The binder covers a patch on a CRM domain-containing protein from Pseudomonadota, made up of one face of a helix, a neighboring loop that runs into a strand, and part of a loop near the C-terminus. The structures and effects described here all come from computational prediction, not measurement, and real binding may differ.

Target sequence: MKLSTKQIAHLRGLAHSLNPVVMIGNNGLTENVVKEIELNLNVHELIKVQVAGDDRVARKAIFDEICKLTNAVAVHHIGKQLVFYRASSTVKESAKVVIPKL

Starting sequence of the 76-residue minibinder: SPAGSERDRRRAAAVQERFLRTLARMPPSPLLELIREVYLRAYERNARSYDGLRQLIWKIEGLISYVEEELREAAQ

Folding the sequences together gives this model.
Amino acid sequence: MKLSTKQIAHLRGLAHSLNPVVMIGNNGLTENVVKEIELNLNVHELIKVQVAGDDRVARKAIFDEICKLTNAVAVHHIGKQLVFYRASSTVKESAKVVIPKL
Amino acid sequence: SPAGSERDRRRAAAVQERFLRTLARMPPSPLLELIREVYLRAYERNARSYDGLRQLIWKIEGLISYVEEELREAAQ
Repeated sequence: MKLSTKQIAHLRGLAHSLNPVVMIGNNGLTENVVKEIELNLNVHELIKVQVAGDDRVARKAIFDEICKLTNAVAVHHIGKQLVFYRASSTVKESAKVVIPKL
Repeated sequence: SPAGSERDRRRAAAVQERFLRTLARMPPSPLLELIREVYLRAYERNARSYDGLRQLIWKIEGLISYVEEELREAAQ
């Protein structure tokens, strides 16, 4: 799925107030962490993940790997917060994240 | 506000009860255990904060919908 720059900005705005659903610790992106991320994407579509560590390059690598493993859209990476979007067939129409045609 | 927080606490309790009742309909499975883990983490991160109660309600409502869809598909 490919979103426009304006659609990404819309999602970033929606994600601003979210609390992280997953915390990635010093053990990094384990299989269990990936399973948690997958379920949270299926349940909520737009999620925030927090990553431990002071290494910006390592956090970027984790961001990219999550996108590769889950096929989620990279919405936002600032500091220790990673934001992902993936449309889900299990979310009721009334609860789906709305992405305007911009 | 304390009044808004009290209403949100009542809503959170009601939604939590509904979630646990819905979850009880799932058979034992690795998926069930994962949903329990996700629920517990959402609770731990949100239930002890007045600012977090609306996040908790929203997260639990999402989990209810997810479980209901899983149960509906399994019945087909």

On binder helix 2, L34, I35 and V38 gather around target L39, R41 pairs with target E36, and R45 and N46 hydrogen-bond to the target's V21 backbone and N19, respectively. On helix 3, Q55, W58 and K59 lie along the target's S17–V21 loop and H44, while L63, Y66 and E69 cover the area around target V43 and T90. Each mutant is made from, and compared with, the best design so far, called the reference. A swap is carried forward only if it improves predicted binding.

The first mutant, L34I, alters a helix 2 leucine that rests against target K35 and L39. The predicted effect on binding is detrimental. No reliable bound arrangement emerges, so the new contacts are unknown. Isoleucine matches leucine in size and hydrophobicity but branches closer to the backbone, which suggests that shape matters here.

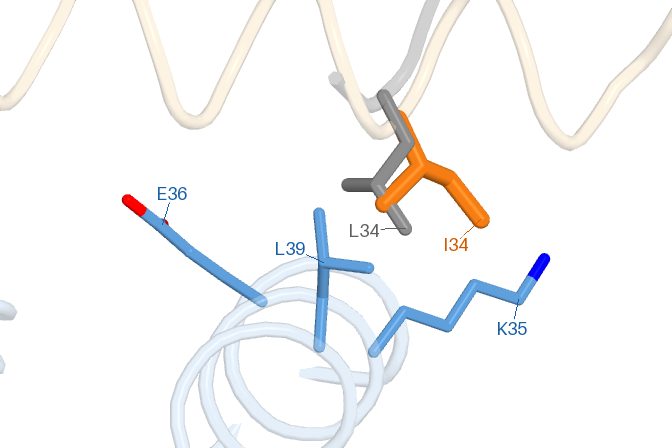
Binder swap L34I, with the old side chain in gray, the new one in orange, and target K35, E36 and L39 in blue. Only one of the repeated predictions is pictured each time, with dashes for its possible hydrogen bonds; the discussion ignores those that don't recur across predictions.

L34P replaces the same leucine, next to target K35 and L39, with proline. Benchmarked against the reference, this mutant ranks lower for predicted binding. Its placement on the target is uncertain. Proline lacks the amide hydrogen used in helical hydrogen bonds, so it may distort helix 2 as well as giving up the leucine's packing.

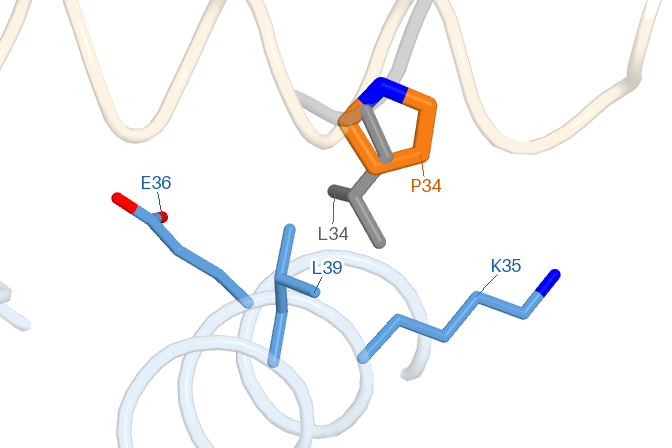
Binder swap L34P beside target K35, E36 and L39.

I35Q puts a polar amide in place of a helix 2 isoleucine that contacts target L39. The mutant is predicted to bind about as well as the reference, and the swap is not kept. Q35 hydrogen-bonds to target E36, N40 and the V21 backbone, and the binder shifts. Binder V38 moves from target L39 to V21, L56 meets target N19, and Y66 gains a hydrogen bond to target N42, while L34 loses target K35 and W58 loses target H44. The new interactions appear only to offset the packing that is lost.

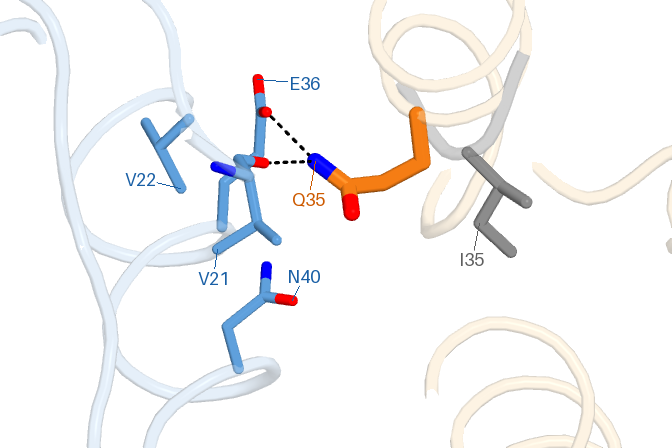
Binder swap I35Q with target V21, V22, E36 and N40, the old binder being laid onto the new pose.

Y66T shortens a helix 3 tyrosine that lies against target L39, N42, V43 and T90. Given this swap, the binder is expected to bind much worse. It can no longer be placed with confidence. Threonine retains a hydroxyl but is probably too short to span the target's helix and C-terminal loop as the ring does.

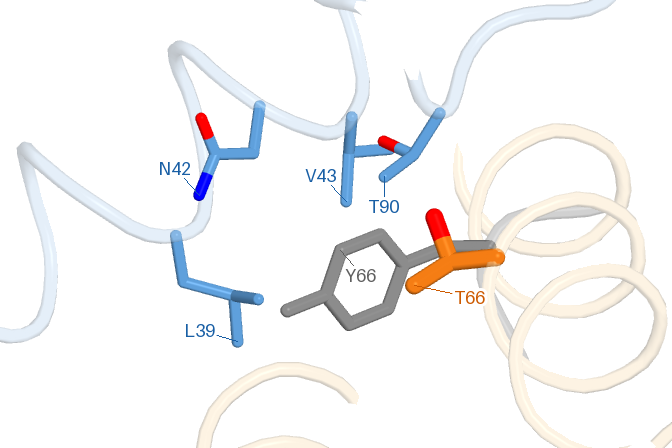
Binder swap Y66T among target L39, N42, V43 and T90.

Y66L offers the same target residues an aliphatic side chain instead of the tyrosine. With Y66L in place, predicted binding falls sharply. There is no dependable model of the contacts, but the result suggests that hydrophobicity alone cannot replace the reach and flat face of the tyrosine.

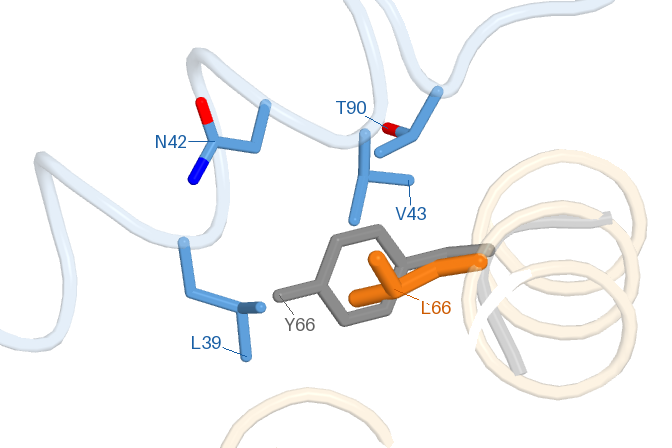
The Y66L mutant laid onto the earlier design's pose, with target L39, N42, V43 and T90.

L34Y introduces an aromatic ring where leucine meets target K35 and L39. The computed effect on binding is strongly detrimental. The binding geometry is left unresolved. A large, rigid ring may fit poorly against a stretch of target helix that accommodates leucine.

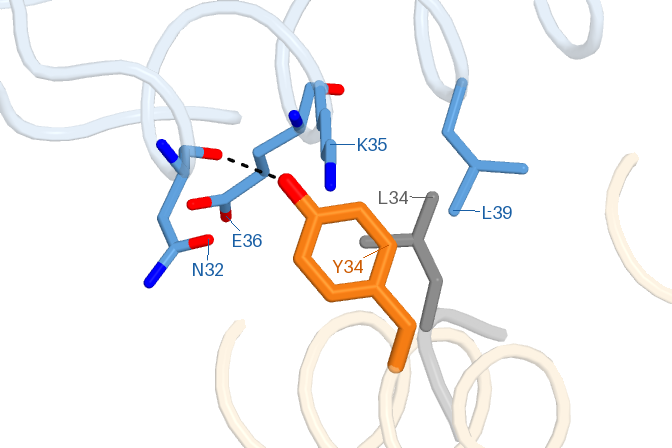
Binder swap L34Y near target N32, K35, E36 and L39.

Y66H exchanges the tyrosine on target L39, N42, V43 and T90 for a smaller, more polar ring. Set against the reference, the mutant ranks lower for modelled binding. Its position is again uncertain. The loss is smaller than with threonine or leucine, consistent with an aromatic ring preserving part of the tyrosine's role.

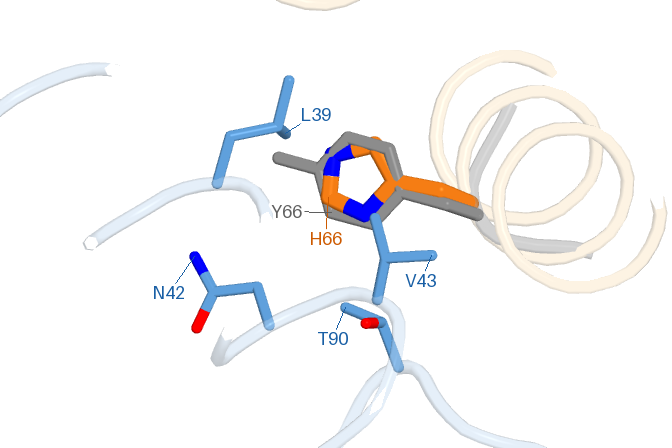
The Y66H mutant superimposed on the earlier design's pose, with target L39, N42, V43 and T90.

Y50P changes a tyrosine near the start of helix 3 that has no consistent contact with the target. This mutant is predicted to be a stronger binder and becomes the reference. P50 makes no lasting contact either, so the interface does not explain the gain. Proline is often well suited to the first turn of a helix, and it may help hold helix 3 in its binding conformation.

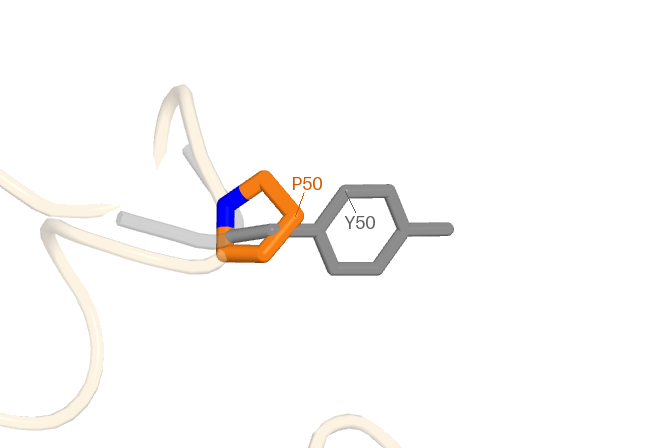
Binder swap Y50P, with no target residue close enough to be drawn.

On the Y50P background, Q55T alters a helix 3 glutamine that lies against target L18 and N19 and hydrogen-bonds to the backbone of target S17 and N19. With this swap, the binder is predicted to bind much worse. No trustworthy complex is obtained. Threonine can form hydrogen bonds, but it probably cannot reach the loop backbone that the longer glutamine engages.

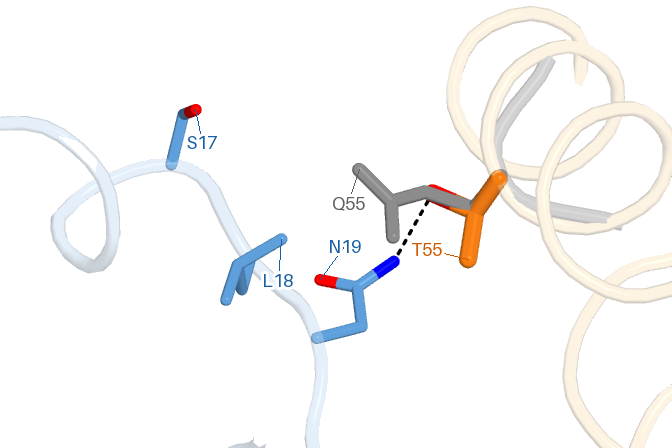
Binder swap Q55T beside target S17, L18 and N19.

L34M substitutes an unbranched, flexible side chain for the leucine, which in this reference touches target K35, E36 and L39. With methionine in place, computed binding falls. The new contacts cannot be assigned reliably. As with isoleucine, similar hydrophobicity seems insufficient without the shape of leucine.

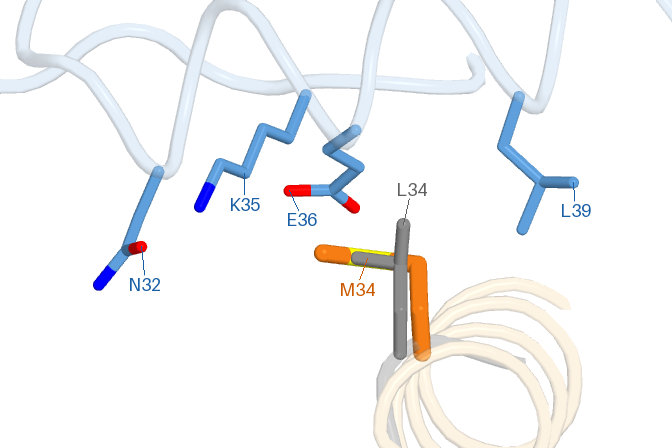
Binder swap L34M near target N32, K35, E36 and L39.

K59M removes the charge from a helix 3 position where lysine lies across target V21 and H44. The predicted effect on binding is strongly favorable, and Y50P/K59M becomes the reference. M59 keeps the contact with target V21 but not H44, and binder Q55 loses its hydrogen bond to the target S17 backbone. Since no contacts are added, the benefit may come from no longer having to strip water from a charged group beside a hydrophobic valine.

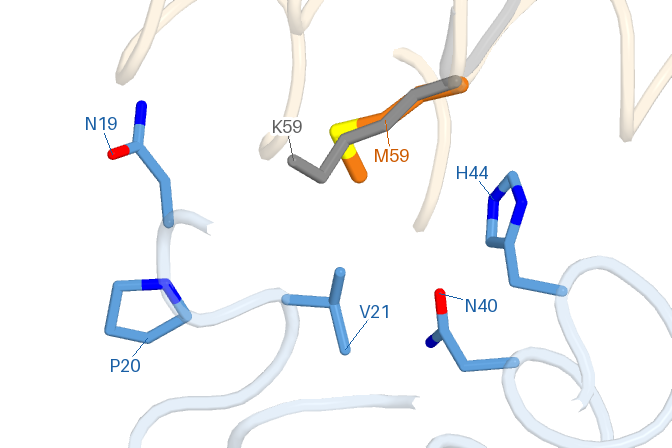
Binder swap K59M with target N19, P20, V21, N40 and H44.

Y66T is now applied to Y50P/K59M, where the tyrosine still contacts target L39, N42, V43 and T90. Compared with this reference, the mutant ranks far lower for predicted binding. As before, it has no well-defined placement. The gains at binder positions 50 and 59 apparently do not make the ring dispensable.

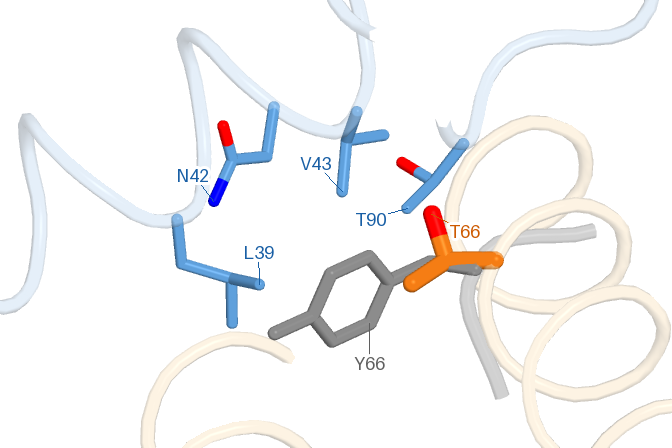
Binder swap Y66T facing target L39, N42, V43 and T90.

R41H replaces the helix 2 arginine that leans on target E36 and forms a salt bridge with it. The mutant is modelled as a weaker binder than the reference. H41 hydrogen-bonds to target E36, but the salt bridge is gone and binder E37 now lies close to that same negative charge. A like-charge approach between binder R18 and target K92 disappears. Histidine is mostly uncharged at neutral pH and probably balances the neighboring glutamates less well than arginine.

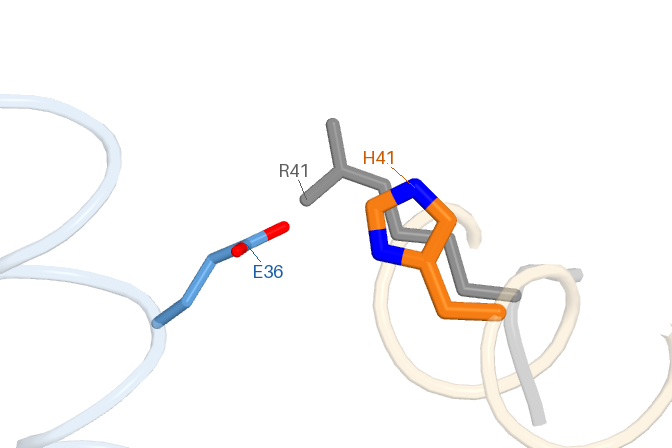
Binder swap R41H opposite target E36.

L34A trims the leucine on target K35, E36 and L39 to a methyl group. Given alanine here, the binder is expected to bind far worse. A34 only grazes target L39 and no longer reaches the other two residues. Because alanine suits helices well, lost packing is a likelier cause than a weakened helix.

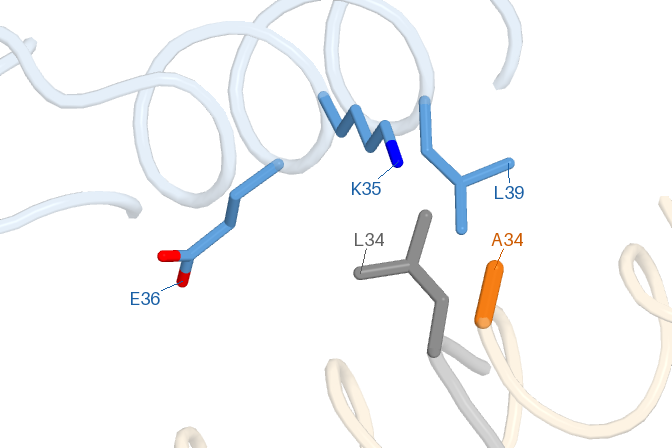
Binder swap L34A beside target K35, E36 and L39.

G62P places proline in the middle of helix 3, where glycine makes only glancing contact with target V43 and H44. With G62P in place, predicted binding declines. P62 settles against both residues, binder W58 gains target V21, and binder R18 no longer approaches target K92. However, binder N46 loses its hydrogen bond to target N19, and R41 loses its packing against target E36. Strain from a mid-helix proline may outweigh the added local contact.

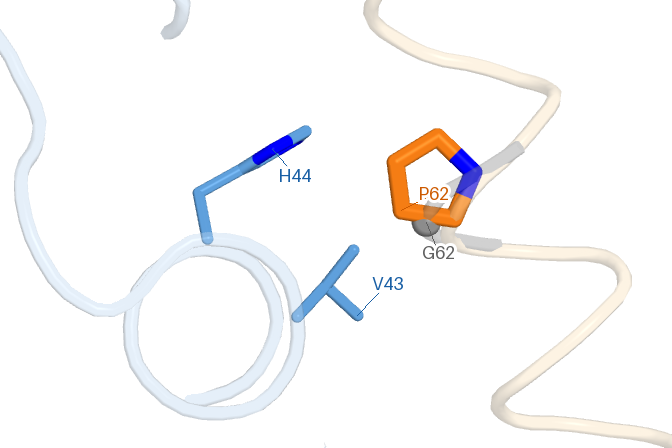
Binder swap G62P next to target V43 and H44.

Q16S shortens a helix 1 glutamine that does not steadily touch the target. The computed effect on binding is favorable, making Q16S/Y50P/K59M the reference. S16 also stays out of the interface. Elsewhere, binder M59 gains contact with target N19, and binder R18 is no longer near the like-charged target K92, while R41 loses packing on target E36 and R45 loses its hydrogen bond to the target V21 backbone. These mixed changes give no clear explanation, although a small adjustment of the helices could ease charge repulsion.

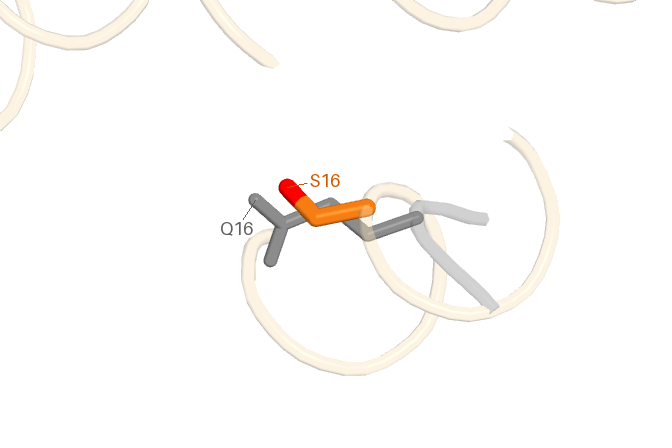
Binder swap Q16S, with no target residue near enough to show.

M59R puts a positive charge back at the position where methionine now rests on target N19. Benchmarked against the reference, the mutant ranks lower for predicted binding. R59 hydrogen-bonds to the target N19 backbone and contacts target V21 and H44, while binder R41 regains packing on target E36 and R45 regains its bond to the target V21 backbone. The added contacts do not account for the result. Both arginine and lysine fare worse than methionine, which points to a cost of partly burying a positive charge here.

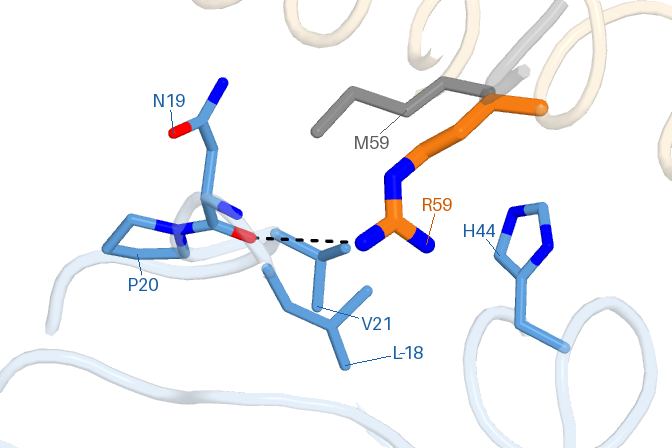
Binder swap M59R with target L18, N19, P20, V21 and H44.

The best design in the series is Q16S/Y50P/K59M. It ranks far above the starting design for predicted binding, and its interface is modelled with confidence.

Final sequence: SPAGSERDRRRAAAVSERFLRTLARMPPSPLLELIREVYLRAYERNARSPDGLRQLIWMIEGLISYVEEELREAAQ

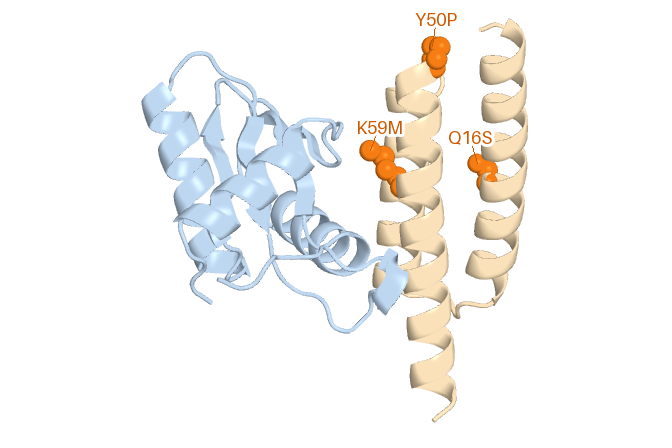
The whole final complex, with the target in pale blue, the binder in pale orange, and the side chains changed by Q16S/Y50P/K59M as orange spheres.

For this target, the predictions favor a binder that covers target L39 and V43 with closely fitting nonpolar surfaces, supplied by binder L34, I35, V38, L63 and Y66. Binder position 34 prefers leucine to every alternative tried, especially alanine and tyrosine. Position 66 prefers tyrosine, with histidine losing less than leucine or threonine, whereas position 35 tolerates glutamine without a gain. Around this core, the predictions favor arginine at binder position 41 to pair with target E36, glutamine at 55 to reach the target's loop backbone, and uncharged methionine at 59. Binder R45, N46, W58 and E69 also contact the target, but their preferences are untested.

Away from the interface, serine at binder position 16 and proline at 50 are favored, probably through indirect effects. The predictions argue against proline within the binding helices at 34 or 62, shorter side chains at 41, 55 or 66, and a positive charge at 59, even when that charge comes with additional contacts.